# Fitting a minibinder to a helix and a strand edge

How does a small protein grip a surface where nonpolar side chains lie among serines and charged groups? Covering the former sheds water profitably, but burying the latter costs energy unless they find new partners. This site, a helix and neighbouring strand of a nuclear transport factor 2 family protein from Verrucomicrobiales, poses that problem to a 67-residue minibinder. Every structure and effect here comes from computational prediction, not measurement.

Target: MALHCPDSLSSIAVFFSEISSPKLDVLGDVYSPSIKFRDPINEASGLSQLREVYARLLEQLQDVKIVVEDAQGDETSGFLLWRMTYTFREALHEIRGTSHLKFAADGRVSRQNDYWDASWPVYGRVPLLGWVMRKVEGLIKVKHS

Starting binder: MTIKELALNYLERQLRRAAEDGEDREFELNFYDEDGKELTFDFSYSSDDPDNAERILERFREFLEEN

A model of the two together, with the target as the first chain:
Amino acid sequence: MALHCPDSLSSIAVFFSEISSPKLDVLGDVYSPSIKFRDPINEASGLSQLREVYARLLEQLQDVKIVVEDAQGDETSGFLLWRMTYTFREALHEIRGTSHLKFAADGRVSRQNDYWDASWPVYGRVPLLGWVMRKVEGLIKVKHS
Amino acid sequence: MTIKELALNYLERQLRRAAEDGEDREFELNFYDEDGKELTFDFSYSSDDPDNAERILERFREFLEEN
């Protein structure tokens, strides 16, 4: 009796951990054709648009690795906690996020909402905004030492 | 649930499908554990051997315990 590991959650977690360009040719094994995808900077509907989101990620970033740190869910929905590392312009980066997933009746992912912090990669490119955000952080950040 | 538990469930399902289909299959699992260590497990499933799936699962469990 395999009560703790829903098949759908297992499939998407392994897909994340194995993310690579060849896996994009078999997205339909994991994702429903009706997939609705959203993250802080993208939206996609259907397998073709989702493939473009992943292909762009892998094209623009080098050595993408996703470490699944935790997962919870059932046959209808799930959550993944992860971190992603990659190289961009010769610098190593790390972002942390979660994915909220809905599963279709056949176990394929029908909805994925990704949540991660876009503030540094996006806001740091706007003149003065990074400086302003650091001042705000200084006002509300808890100091532990 | 850990990625190791999810990977075990995934492998069990893949082996069940291969057994139901009566097909020989080659599998390679490449994943990262919670500490970021890359884990690679290769196996060959043969439909000629009725106990093959069970032995592969036991080897994977041992592999996970060792890593």
């Amino acid at each position: 009796m395999a009560l703790h590991c829903p098949d759908s959650l297992s499939s998407i977690a392994v897909f994340f951990s194995e993310i690579s360009s060849p896996k994009l040719d078999v997205l339909g094994d994991v994702y429903s054709p009706s997939i609705k995808f959203r993250d802080p900077i993208n939206e996609a509907s259907g397998l073709s648009q989702l493939r473009e989101v992943y292909a762009r990620l892998l094209e623009q970033l080098q050595d993408v690795k996703i470490v699944v740190e935790d997962a919870q869910g059932d046959e209808t929905s799930g959550f993944l906690l992860w971190r992603m590392t990659y190289t961009f312009r010769e610098a190593l980066h790390e972002i942390r996020g979660t994915s909220h997933l809905k599963f279709a009746a056949d176990g394929r992912v029908s909805r994925q909402n990704d949540y991660w912090d876009a503030s540094w990669p996006v806001y740091g490119r706007v003149p003065l905004l990074g400086w302003v955000m650091r001042k705000v952080e200084g006002l509300i950040k808890v100091k532990h030492s | 649930m850990t990625i190791k538990e999810l990977a075990l469930n995934y492998l069990e399902r893949q082996l069940r499908r291969a057994a139901e289909d009566g097909e020989d299959r080659e599998f390679e699992l490449n994943f990262y554990d919670e500490d970021g260590k890359e884990l690679t497990f290769d196996f060959s499933y043969s439909s000629d051997d009725p106990d093959n799936a069970e032995r592969i699962l036991e080897r994977f469990r041992e592999f996970l315990e060792e890593n």

Each design is built on, and compared with, the best design so far, initially the starting binder.

## The binder's N-terminus, first helix and first strand

Problem: Binder Ile3 rests against target Ala13 and Val68, Arg13 hydrogen-bonds to target Asp7 and Ser11, and Tyr32 meets target Ser17, Lys65 and Val67. What happens to binding with I3T/R13T/Y32D?

Solution: Predicted binding deteriorates sharply. No reliable docked arrangement emerges. Lost nonpolar surface may be responsible, but the three changes cannot be separated.

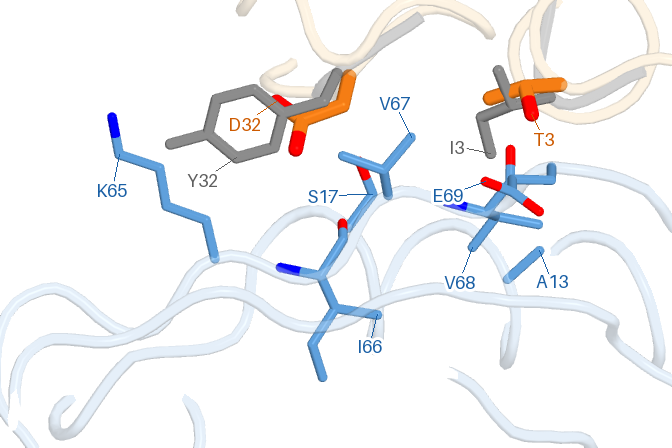
Y32D and I3T are overlaid on the earlier pose, with old side chains gray, new ones orange, and target residues, including Ala13, Lys65 and Val68, blue. Here and below, any dashes link polar atoms that lie close in one sampled model; the text goes by what most predictions agree on, which may be fewer bonds.

Problem: Binder Tyr10 lies against target Ser11 and Val14. Would Y10S outcompete the best design so far?

Solution: No, it is expected to lose heavily. The binder's placement becomes uncertain, perhaps because serine is too short to cover target Val14.

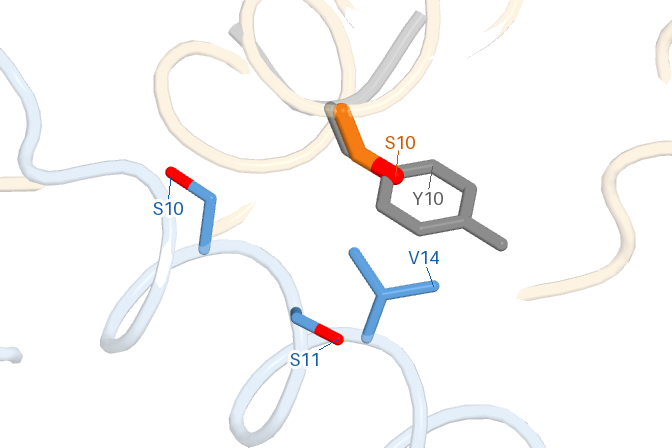
Y10S appears beside target Ser10, Ser11 and Val14.

Problem: Does Y10M, replacing that same ring over target Ser11 and Val14, favour or disfavour binding?

Solution: It strongly disfavours predicted binding, again leaving no dependable placement. Since neither a small polar nor a flexible nonpolar side chain substitutes, tyrosine's broad, rigid shape probably matters.

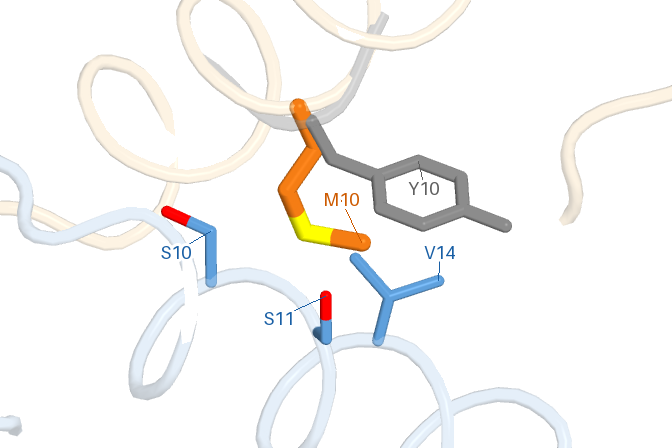
Y10M is overlaid on the earlier pose near target Ser10, Ser11 and Val14.

Problem: Binder Ile3 touches target Ala13 and Val68, Leu6 nestles against target Leu9, Ser10 and Ala13, and Asn30's backbone hydrogen-bonds to target Glu18. Would I3M/L6E/N30F raise or lower binding?

Solution: It is predicted to lower it greatly. The modelled complex is too uncertain to read. Burying a charge in place of Leu6 is a plausible cause, though not an isolated one.

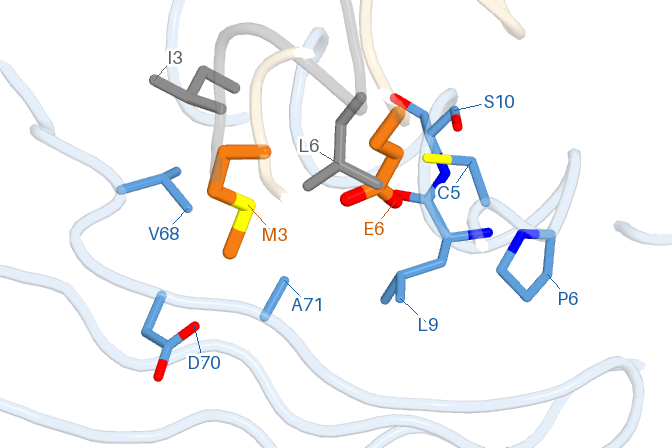
L6E and I3M are overlaid on the earlier pose near target Leu9, Ser10 and Val68.

Problem: Binder Met1 sits among target Cys5, Pro6, Leu9, Ala71 and Gln72, while Glu28 and Asp33 graze target Glu18 and Val67, respectively. What happens with M1V/E28N/D33W?

Solution: Computed binding falls steeply, and the binder finds no convincing position. Valine may lack methionine's reach, although either other change could contribute.

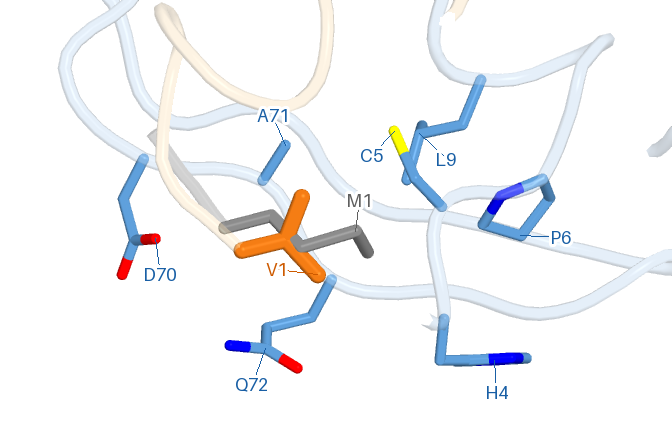
M1V appears among target Cys5, Pro6, Leu9 and Ala71.

Problem: Binder Arg13 lies against target Asp7, hydrogen-bonding to its backbone and to target Ser11. Would R13M outcompete the starting binder?

Solution: Yes, by a wide predicted margin, and R13M is carried forward. Met13 still lies against Asp7, without those hydrogen bonds. Perhaps they never repay the cost of stripping water from arginine, whereas methionine covers the spot cheaply.

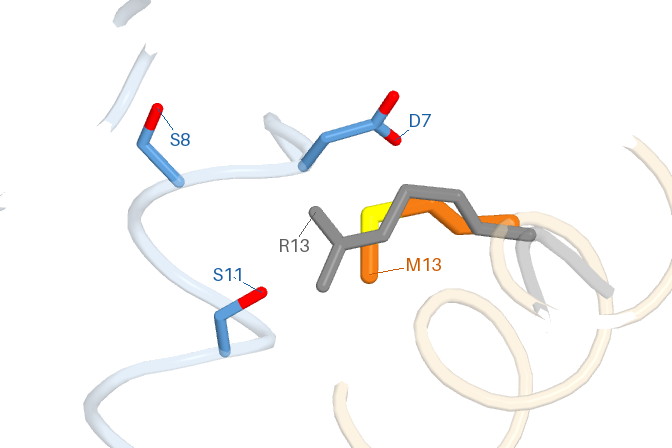
R13M appears beside target Asp7, Ser8 and Ser11.

## The binder's strands and the scaffold behind the interface

Problem: Binder Phe31 only brushes target Ser17, and Glu38, in the second strand, has no lasting target contact. Does F31V/E38L favour or disfavour binding?

Solution: It favours predicted binding, and both changes are kept. Val31 settles against target Val14 and Ser17. Branched valine suits strands and may fit more closely, but Leu38 could also help indirectly.

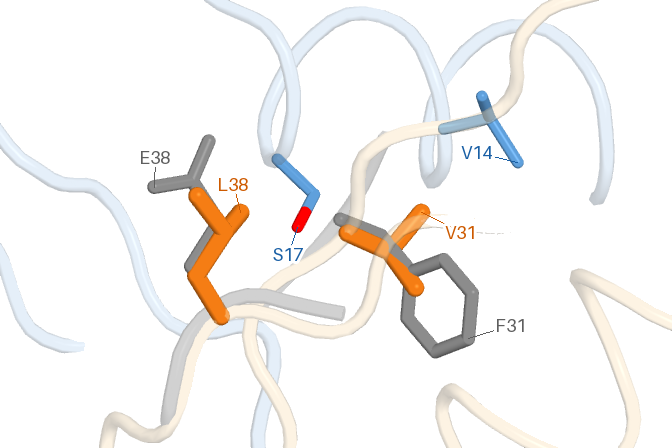
F31V and E38L are shown with target Val14 and Ser17.

Problem: Binder Glu28 grazes target Glu18, Tyr32 touches target Lys65 and hydrogen-bonds through its backbone to target Ser17, and second-helix Glu62 has no regular target partner. Would E28S/Y32P/E62R raise or lower binding?

Solution: A large drop is expected. Ser28 still grazes Glu18 and Arg62 remains unengaged, but Pro32 and neighbouring Val31 lose their hold on the target. This suggests that proline disturbs the strand, without clearing the other changes.

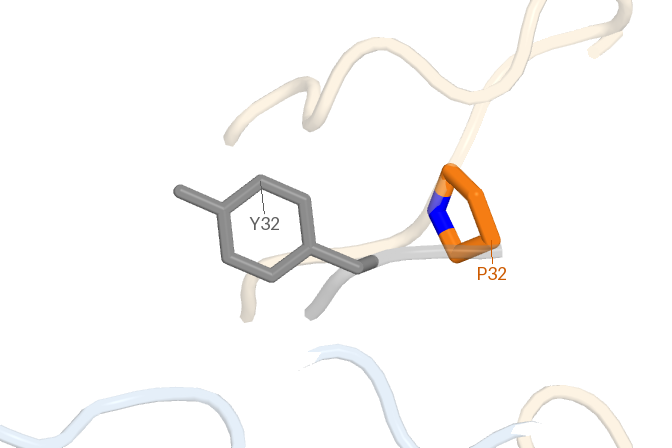
Y32P is shown with the old binder laid onto the new pose, and no target residue close enough to draw.

Problem: Binder Glu28 and Leu29 skim target Glu18, while second-helix Phe60 makes no persistent target contact. What happens with E28S/L29I/F60Y?

Solution: Modelled binding improves, making this the best design so far. Ser28 skims target Glu18, Ile29 skims target Val14 and Glu18, and Tyr60 stays off the interface. Nearby, binder Asn30 gains a hydrogen bond to target Glu18 and Tyr32 gains packing against target Ser17 and Val67, although Val31 leaves target Val14. Together the changes may reseat the strand.

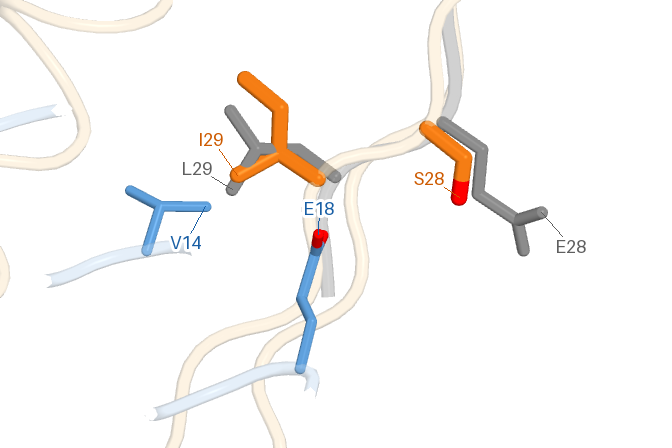
L29I and E28S appear beside target Val14 and Glu18.

Problem: Neither binder Glu23, in a loop, nor Asn52, in the second helix, consistently touches the target. Would E23V/N52D outcompete the best design so far?

Solution: Plausibly not; they are predicted to be evenly matched, so the changes are dropped. Neither replacement engages the target, which probably explains the tie.

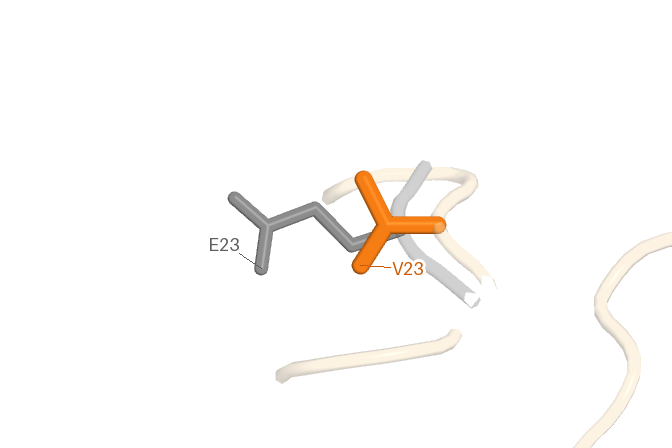
E23V is shown with no target residue in range.

Problem: Binder Asp49 occupies a loop outside the interface. Does D49E favour or disfavour binding?

Solution: It does neither in the prediction and is not kept. Glu49 preserves the charge and remains outside the interface. Binder Leu6 loses contact with target Cys5, apparently at little cost.

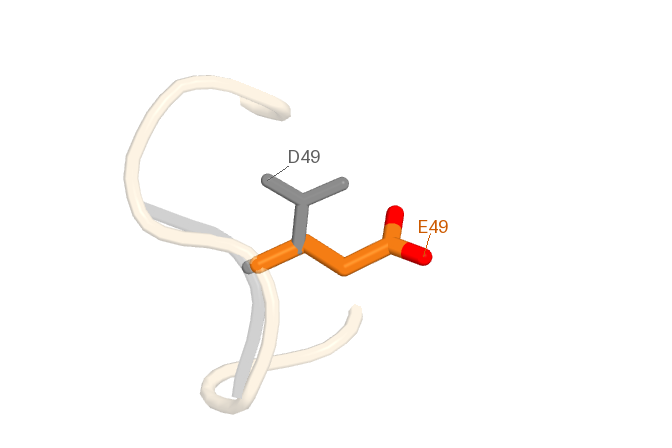
D49E is shown without any nearby target residue.

## The first strand and helix at the target's surface

Problem: Binder Tyr32 now rests against target Ser17, Lys65 and Val67, with its backbone hydrogen-bonded to Ser17. Would Y32P alone raise or lower binding?

Solution: It lowers computed binding severely. Pro32 only packs against Ser17, and binder Asn30 loses a hydrogen bond to target Glu18. Proline lacks both a backbone NH and tyrosine's reach, so it probably undermines bonding and packing together.

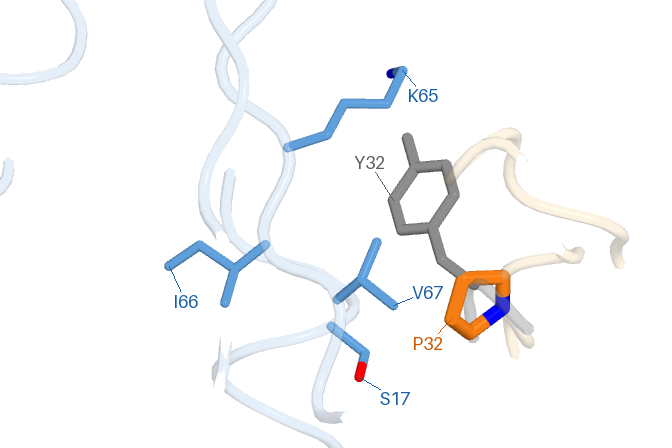
Y32P appears with target Ser17, Lys65, Ile66 and Val67.

Problem: Binder Tyr32 holds those same contacts, while second-strand Asp42 has no stable target partner. What happens with Y32P/D42T?

Solution: Predicted binding deteriorates greatly, with no trustworthy placement. Proline alone suffices for a large loss, and Thr42 evidently offers no rescue.

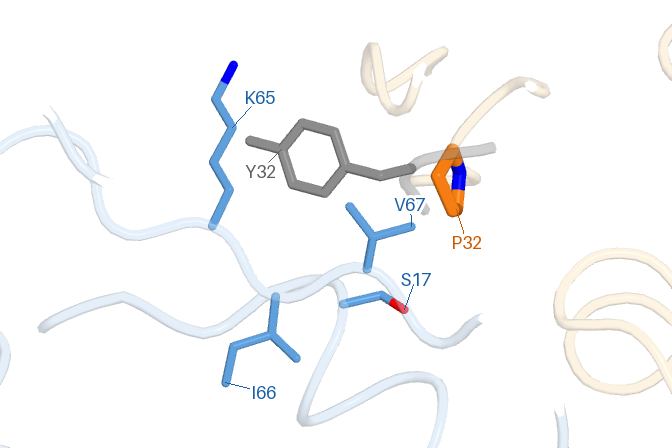
Y32P is shown near target Ser17, Lys65, Ile66 and Val67.

Problem: Binder Glu12, in the first helix, makes no sustained target contact. Would E12H outcompete the best design so far?

Solution: Probably not; predicted binding is comparable, and Glu12 stays. His12 brushes target Leu3, while binder Tyr32 loses packing against target Ser17. Both differences seem too marginal to matter.

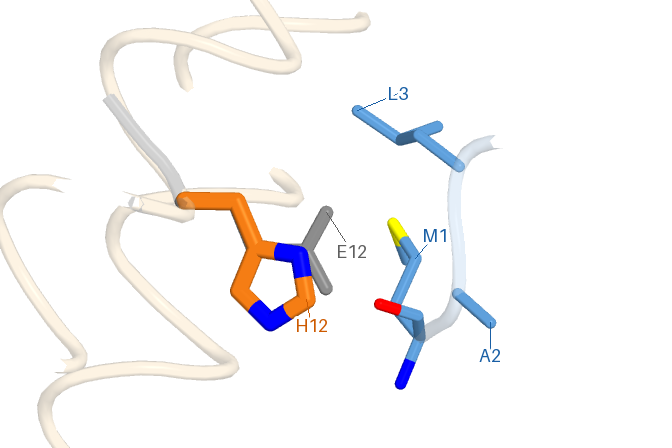
E12H appears beside target Met1, Ala2 and Leu3.

Problem: Binder Met13 covers target Asp7, Ser28 grazes target Glu18, and Tyr32 meets target Ser17, Lys65 and Val67. Does M13R/S28R/Y32Q favour or disfavour binding?

Solution: It heavily disfavours modelled binding. Arg13 forms a salt bridge with target Asp7 and a hydrogen bond to target Ser11, and Arg28 still grazes Glu18. Gln32 keeps the backbone bond to target Ser17 and touches target Lys65, Ile66 and Val67. However, binder Arg16 loses its salt bridge to Asp7, and Asn30 a hydrogen bond to Glu18. Arg13 may compete with Arg16 while being costly to bury, but no single change can be blamed.

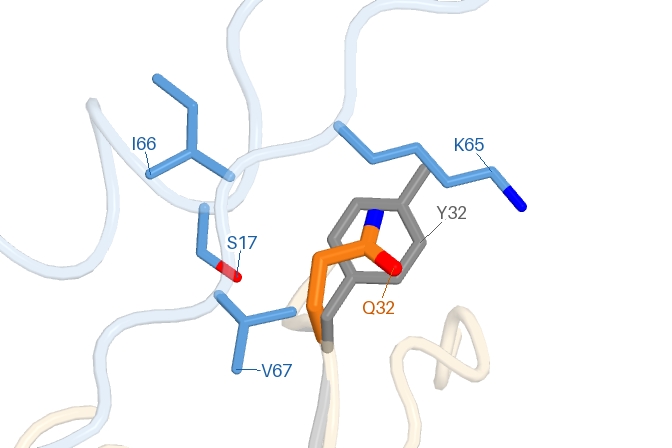
Y32Q appears with target Ser17, Lys65, Ile66 and Val67.

Problem: Binder Gln14, in the first helix, has no consistent target partner. Would Q14K raise or lower binding?

Solution: Neither; binding is expected to stay level, so Gln14 remains. Lys14 finds no partner either, and binder Tyr32's loss of packing against target Ser17 again seems tolerable.

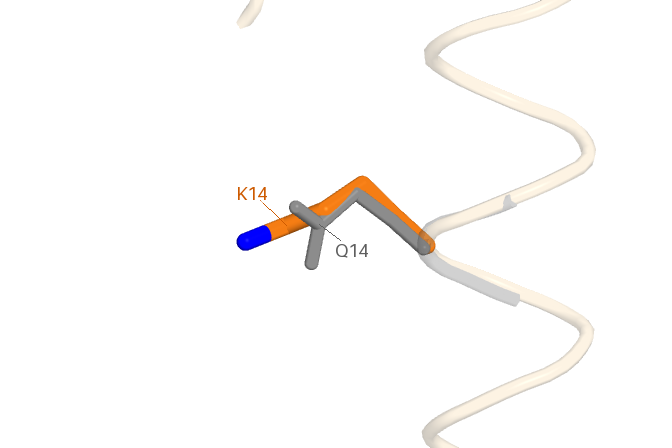
Q14K is shown with no target residue near enough to draw.

## The whole interface

The best design overall carries R13M/E28S/L29I/F31V/E38L/F60Y and is predicted to bind far better than the start.

Final binder: MTIKELALNYLEMQLRRAAEDGEDREFSINVYDEDGKLLTFDFSYSSDDPDNAERILERYREFLEEN

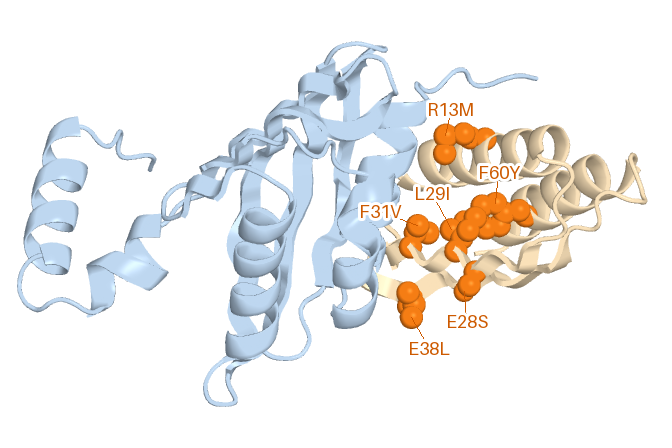
The final complex shows the target in pale blue, the binder in pale orange, and side chains that differ from the start as orange spheres.

What, then, does this target want? The predictions favour nonpolar binder residues at Met1, Ile3 and Leu6, covering the patch around target Cys5, Leu9 and Ala13, although these positions are only changed in combination. Single changes support tyrosine at binder position 10, over target Val14, and methionine rather than arginine at 13. Binder Asn9 and Arg16 supply the polar partners for target Asp7.

Along the binder's first strand, the predictions favour backbone hydrogen bonds from Asn30 and Tyr32 to target Glu18 and Ser17, with the backbone of loop residue Glu34 reaching target Arg83. Branched side chains at 29 and 31 accompany gains, and Tyr32 covers target Lys65 and Val67.

The predictions argue against proline at binder position 32, serine or methionine at 10 and, less certainly, charge at 6. Changes confined to positions outside the interface leave expected binding about level.